A tryptophan on one of the target's helices is the landmark of this site, with framework and loop residues of the starting binder gathered around its ring. The target is Toyonsin, from Bacillus, and the binder is a 123-residue nanobody. Structures and outcomes here are all computed, so read every effect on binding as a prediction.

Target sequence: MINTAWKIIKALQKYGTKAYNVIKKGGQAMYDSFMAAKAKGWTHAAWWLVEHGSTLGTFYDLLKAAGLID

Starting nanobody: QVQLQESGGGLVQAGGSLRLSCTASGRTSSIFVMGWFRQAPGKEREFVATVLVGDDGADYADSVKGRFTISRDNAKNTVYLQMNSLKPEDTAVYYCAALAVGAGRYAPGQSYWGQGTQVTVSS

Predicted starting complex, target first:
């Protein structure tokens, strides 16, 4: 499952705004919290994903459904 | 489980340098992020430096930027913190931390913390 976290990070890095708009569909409060962590750097974004339980799965499913993750 | 062992702390004069090491053992293949935090007496634990495993990406607290460098030896499952130009304000217990992803896509991840190593910078 380390690959799932990497796929999320790589999709956000690769697709930029398109990928951010996709994960925003998971909820505004969740999105705002993640973006605050990401603003501090990608390692903080990664740390946030691991700490926030099922959010990693939610972001993965949204990105995969949008075709931004294999 | 993951165990983290810090080393390299000690007493140093202001302007000096120290190199901290943290070695991860156990089920290390799921570790995604490693880093250093510190806690001075009477203060909350604060972020110092973090690095992604398998990537050169690193982030630093503003208070240590340009003075501290985090690096990783993937073969040894070890992260290092090179601390230069040390100031009395850097005095704290330094904790190594590692975050591991869960077993399944929806499984929560786990954080692991070392016991800490004391860094004391005298003026």
């Amino acid at each position: 499952m380390i690959n799932t976290a990497w796929k999320i990070i790589k999709a956000l890095q690769k697709y930029g705004t398109k990928a951010y708009n996709v994960i925003k569909k998971g909820g505004q409060a969740m999105y705002d919290s993640f973006m605050a962590a990401k603003a501090k750097g990608w390692t903080h974004a990664a740390w946030w994903l691991v700490e926030h339980g099922s959010t990693l799965g939610t972001f993965y499913d949204l990105l995969k459904a949008a075709g931004l993750i294999d | 489980q993951v165990q983290l062992q810090e080393s390299g702390g000690g007493l140093v004069q202001a302007g000096g340098s120290l190199r901290l090491s943290c070695t991860a053992s156990g089920r290390t293949s799921s570790i995604f992020v490693m880093g250093w935090f510190r806690q001075a007496p009477g203060k909350e634990r604060e972020f110092v430096a973090t690095v992604l495993v398998g990537d050169d990406g690193a982030d630093y607290a503003d208070s240590v930027k340009g003075r501290f460098t985090i690096s990783r030896d993937n073969a040894k499952n070890t992260v290092y913190l090179q601390m230069n130009s040390l100031k009395p304000e850097d005095t704290a217990v330094y904790y190594c931390a590692a975050l591991a992803v869960g077993a399944g896509r929806y499984a929560p991840g786990q954080s692991y913390w070392g016991q800490g190593t004391q860094v004391t910078v005298s003026s």

Numbering is sequential along each chain rather than by an antibody scheme. All mutations are in the binder. Each candidate is made from, and compared with, the baseline: the best design so far.

## Candidate 1: CDR2 and CDR3

In Asp55→Glu + Ala107→Pro, the original aspartate rests against target Trp6 and forms a salt bridge with Lys10, while the alanine only grazes target Gly53. Once both mutations are in the sequence, predicted affinity is lower. No reliable binding pose emerges. The longer acid may misplace the charge, or proline may distort CDR3; the two effects cannot be separated.

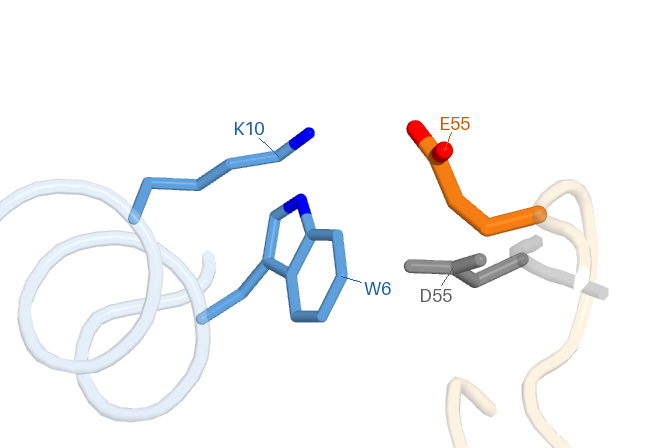
Asp55→Glu beside target Trp6 and Lys10, with the old side chain gray, the new one orange and target residues blue. The close-ups each come from a single predicted structure, whose polar contacts are dashed; some don't hold up in repeat predictions, and the text doesn't count them.

## Candidate 2: position 52

Leu52→Tyr replaces a CDR2 side chain lying against target Trp6 and Thr43. Under this variant, interaction with the target is predicted to be disfavoured. The binder has no convincing placement, perhaps because a rigid phenol ring is too large for the leucine's space.

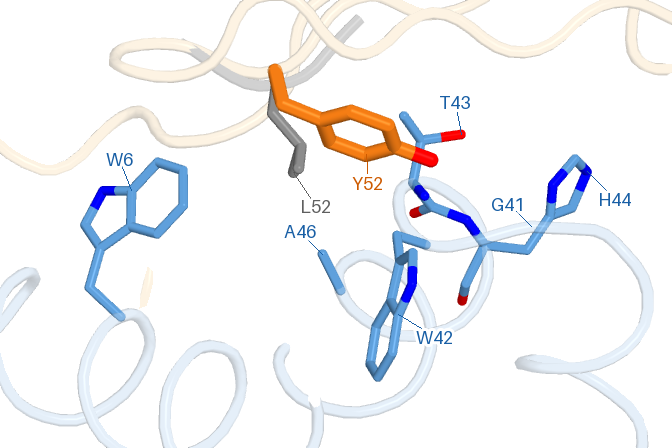
Leu52→Tyr overlaid on the baseline pose, near target Trp6, Trp42 and Thr43.

## Candidate 3: position 105

Arg105→Gln alters a CDR3 residue that contacts target Met1, Gly57 and Tyr60 and pairs with Asp61. The short version: likely no change in binding. Glutamine keeps only the Tyr60 contact, and some packing by binder Phe32, Val33 and Thr50 also lapses. The salt bridge seems dispensable, possibly because water competes for it. The baseline keeps arginine.

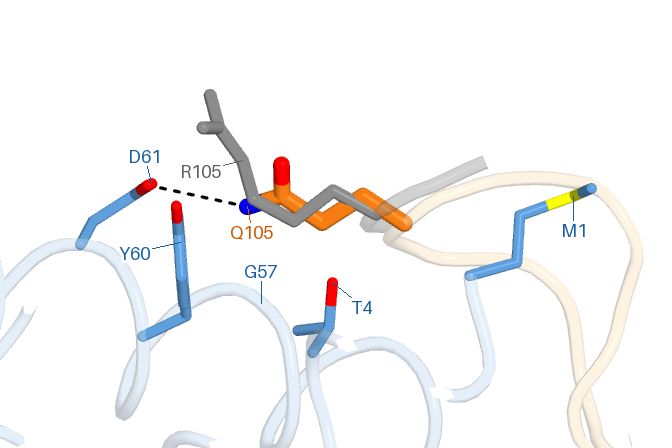
Arg105→Gln with target Met1, Gly57, Tyr60 and Asp61.

## Candidate 4: position 32

Phe32→Val shrinks a CDR1 residue seated among target Ile2, Ala5, Trp6, Ala46 and Val50. The modeled complex suggests that binding is about the same as the baseline's. Valine touches only target Asn3. Binder Leu52 gains target Trp42, while binder Val33, Thr50 and Val101 each lose a contact. The contacts do not explain why so much lost packing costs so little. Phenylalanine stays in the baseline.

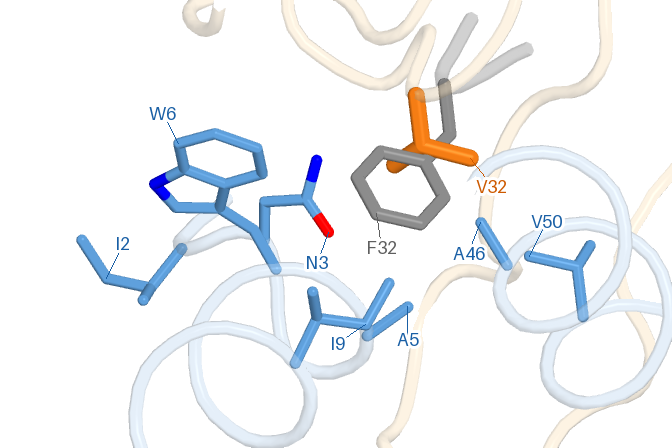
Phe32→Val among target Ile2, Asn3, Ala5, Trp6, Ala46 and Val50.

## Candidate 5: position 31

Ile31→Phe changes a CDR1 residue that just brushes target Ile2. Evaluated computationally, it neither helps nor hurts binding. The ring makes the same marginal contact, so its extra hydrophobic surface probably goes unused, and the mutation is not kept.

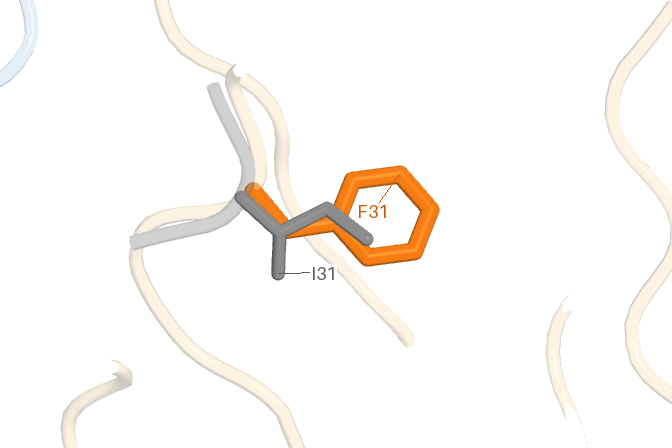
Ile31→Phe, with no target residue near enough to draw.

## Candidate 6: position 100

Ala100→Pro falls in CDR3, where the alanine hardly meets target Val50. If it is applied, binding is expected to go down. The model finds no dependable pose. Proline restricts the backbone and removes an amide hydrogen, which could unsettle the binder's neighbouring contact residues, Leu99 and Val101.

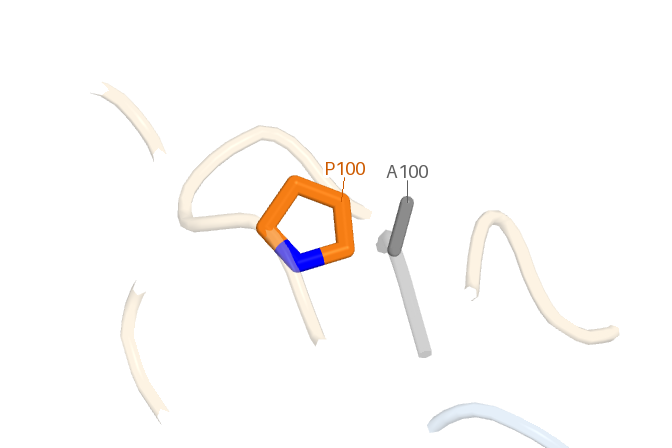
Ala100→Pro, with no target residue within drawing range.

## Candidate 7: position 29

Ser29→Pro replaces a CDR1 serine in glancing contact with target Ile2. Once it is in the sequence, predicted affinity is essentially unchanged. Proline makes no lasting target contact, and binder Phe32 and Val33 shed some packing. This peripheral part of the loop apparently tolerates stiffening without profiting from it, and serine remains.

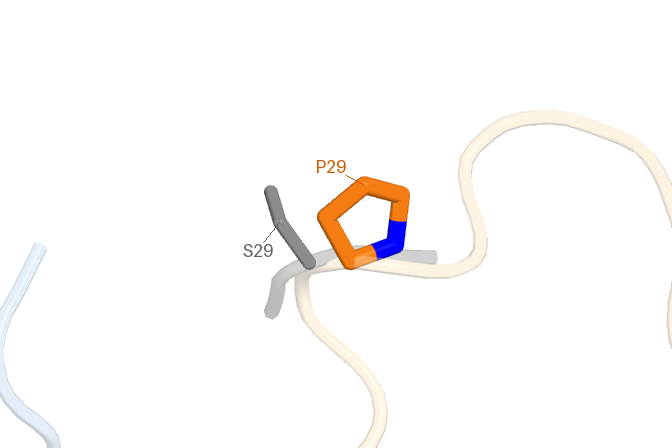
Ser29→Pro, shown without target residues because none is close.

## Candidate 8: position 50

Thr50→Val changes a CDR2 residue that hydrogen-bonds to target Thr43 and nestles against both Thr43 and Trp47. Under this variant, the modeled interaction is disfavoured, and no trustworthy pose is found. Valine has nearly the shape of threonine but a methyl in place of the hydroxyl, so the missing hydrogen bond is the likely cause.

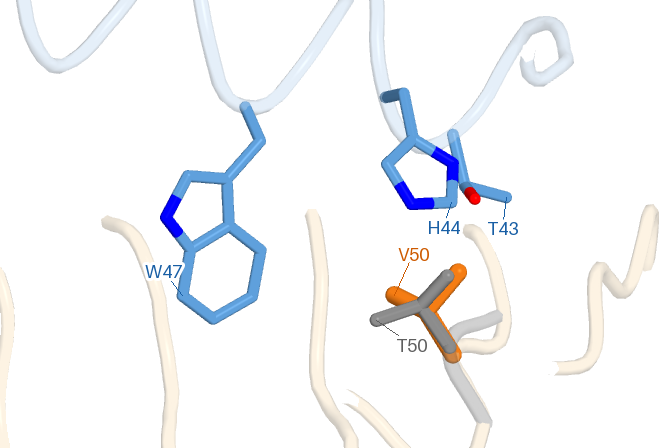
Thr50→Val superimposed on the baseline pose, with target Thr43, His44 and Trp47.

## Candidate 9: CDR2 and CDR3

Thr50→Ile + Ala97→Lys changes two residues that touch target Trp47, the threonine also bonding to target Thr43. The short version: likely worse binding. The complex has no well-defined arrangement. Isoleucine lacks the hydroxyl, as valine does, and lysine may force a long, charged chain against the tryptophan. Either could be responsible.

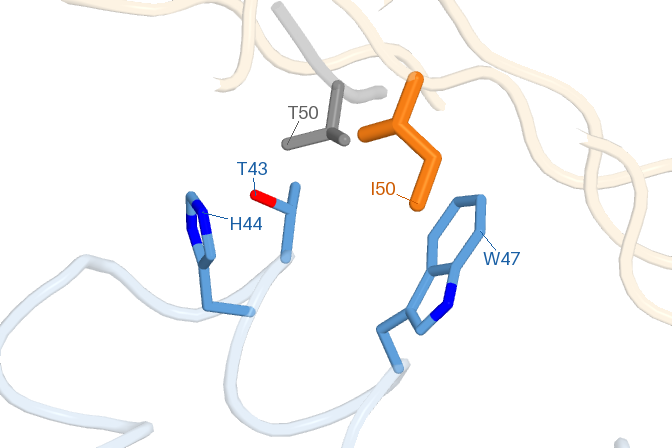
Thr50→Ile near target Thr43, His44 and Trp47.

## Candidate 10: position 53

Val53→Ile lengthens a CDR2 side chain that only skims target Trp6. The modeled complex suggests no real change in binding. Isoleucine has no persistent target contact, so the added carbon seems to have nothing to fill. The baseline retains valine.

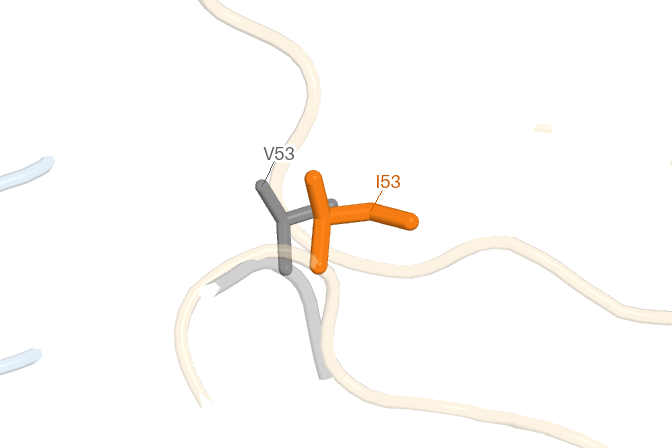
Val53→Ile, with no target residue close enough to appear.

## Candidate 11: position 32

Phe32→Tyr adds a hydroxyl to the ring lodged among target Ile2, Ala5, Trp6, Ala46 and Val50. In the computed evaluation, it hurts binding, and the binder no longer docks convincingly. Since the smaller valine is tolerated, this nonpolar patch may object more to extra length or a buried polar group than to empty space.

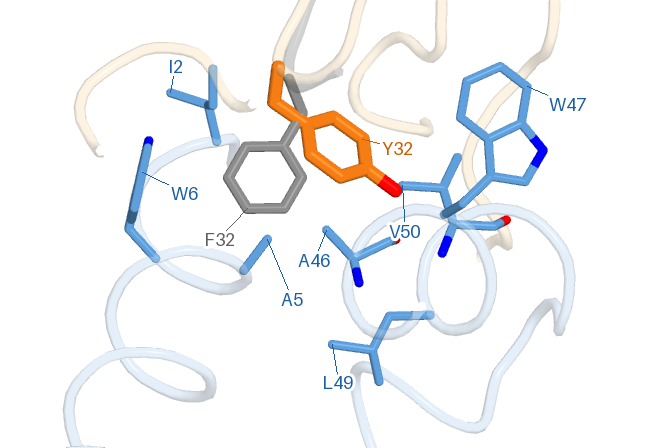
Phe32→Tyr laid over the baseline pose, among target Ile2, Ala5, Trp6, Ala46 and Val50.

## Candidate 12: two CDR3 positions

In Leu99→Val + Gln110→Lys, the original leucine lies against target Trp47, Val50 and Glu51, and the glutamine scarcely reaches target Val50. If both are applied, binding is predicted to go up, and this becomes the baseline.

Binder Val99 keeps target Trp47 and Val50 but leaves Glu51, binder Val101 gains target Val50, and the new lysine has no stable contact. A shorter side chain may let the loop settle closer, or the added charge may help; neither mutation is tested alone.

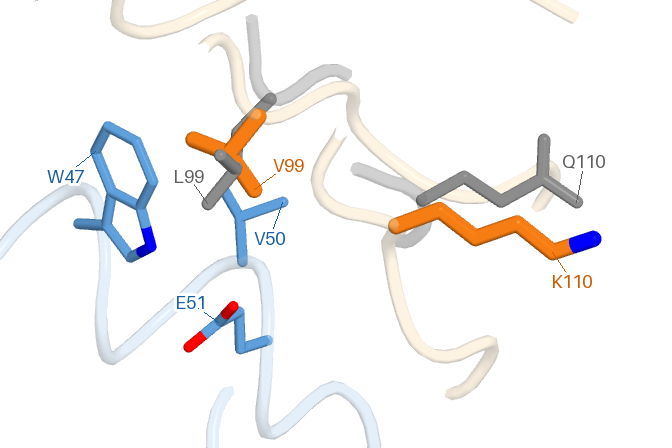
Leu99→Val + Gln110→Lys with target Trp47, Val50 and Glu51.

## Candidate 13: position 32

Phe32→Leu replaces a ring that, in the current baseline, contacts target Ala5, Trp6, Ala46 and Val50. Once leucine is in the sequence, predicted affinity is higher, and the mutation is carried forward.

Leucine holds all four contacts and adds target Ile2, although binder Ala97 loses target Trp47 and binder Val101 loses target Val50. It plausibly suits the patch by reaching further than valine, adapting better than a flat ring, and bringing no hydroxyl to bury.

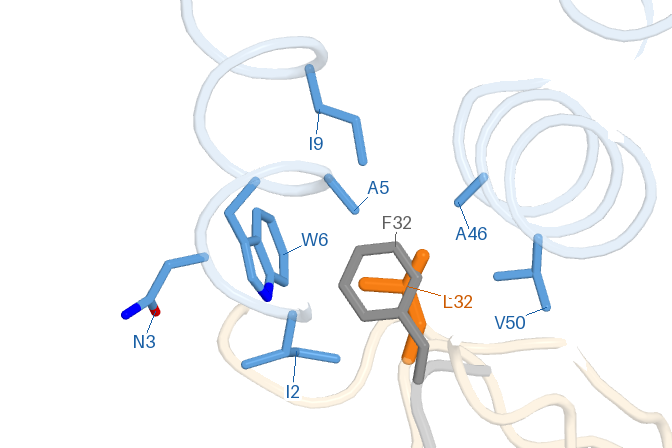
Phe32→Leu among target Ile2, Ala5, Trp6, Ala46 and Val50.

## Candidate 14: position 59

Asp59→Tyr replaces a CDR2 residue that sits against target Gly41, Thr43 and His44, hydrogen-bonding to the backbone of Trp42 and Thr43 and to the Thr43 side chain. Under this variant, interaction is predicted to be strongly disfavoured. No credible pose remains. A compact carboxylate can accept several hydrogen bonds near the start of a helix, an arrangement a bulky phenol probably cannot reproduce.

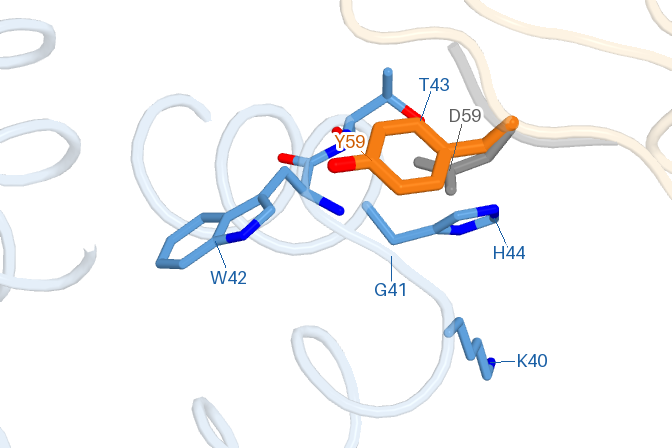
Asp59→Tyr placed on the baseline pose, with target Gly41, Trp42, Thr43 and His44.

## Candidate 15: position 59

Asp59→Leu puts a nonpolar group of similar shape in place of the aspartate bonded to target Trp42 and Thr43. The short version: likely much worse binding. The pose is again unresolved. With both leucine and tyrosine faring badly, loss of the carboxylate's hydrogen bonds is a better explanation than bulk alone.

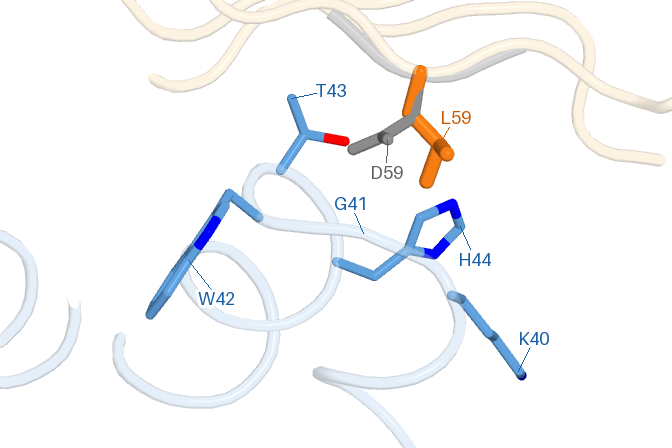
Asp59→Leu overlaid on the baseline pose, beside target Gly41, Trp42, Thr43 and His44.

## Candidate 16: position 57

Gly57→Thr adds a side chain to a CDR2 position that only just meets target Thr43. The modeled complex suggests that it tightens binding, and it joins the baseline. Threonine lightly brushes target Trp42 and Thr43, while binder Tyr106 loses a backbone hydrogen bond to target Ser54. These contacts do not account for the gain; replacing glycine may steady the loop near binder Asp59.

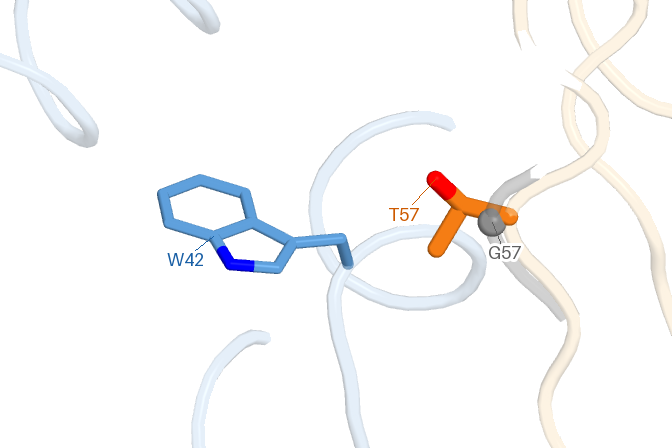
Gly57→Thr beside target Trp42.

## The resulting design

The best design carries Phe32→Leu + Gly57→Thr + Leu99→Val + Gln110→Lys. It is predicted to bind far better than the starting nanobody, with moderate confidence in the modeled interface.

Final sequence: QVQLQESGGGLVQAGGSLRLSCTASGRTSSILVMGWFRQAPGKEREFVATVLVGDDTADYADSVKGRFTISRDNAKNTVYLQMNSLKPEDTAVYYCAAVAVGAGRYAPGKSYWGQGTQVTVSS

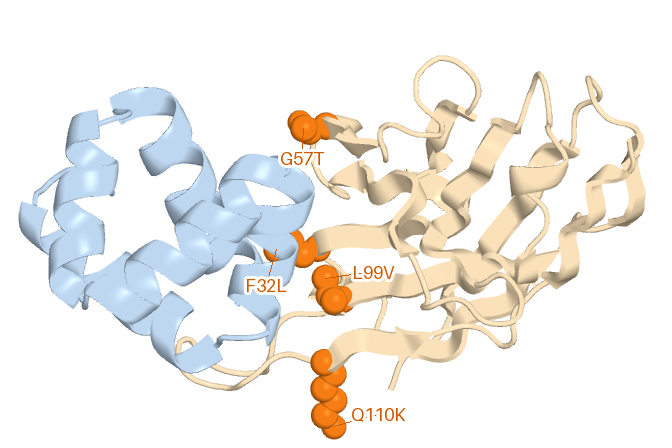
The final complex, with the target pale blue, the binder pale orange and the mutated side chains as orange spheres.

## What this target wants

The predictions favor precise polar partners around target Trp42 and Thr43: an aspartate at binder position 59 and a threonine at 50. Losing the aspartate carries the largest predicted cost.

Elsewhere they favor modestly sized hydrophobic side chains. Binder Leu32 fits the patch of target Ile2, Trp6, Ala46 and Val50, and binder Leu52 spans target Trp6 and Thr43. Target Trp47 is enclosed by binder Val33, Phe37, Thr50, Ala97 and Val99, the last supported only in combination with Lys110. Threonine is preferred to glycine at binder position 57.

Binder Asp55 and Arg105 pair with target Lys10 and Asp61 respectively, though the second bridge appears optional. The changes tried at binder positions 29, 31 and 53 offer no predicted gain. The models argue against tyrosine at binder positions 32, 52 and 59, nonpolar replacements at 50 and 59, and proline at 100.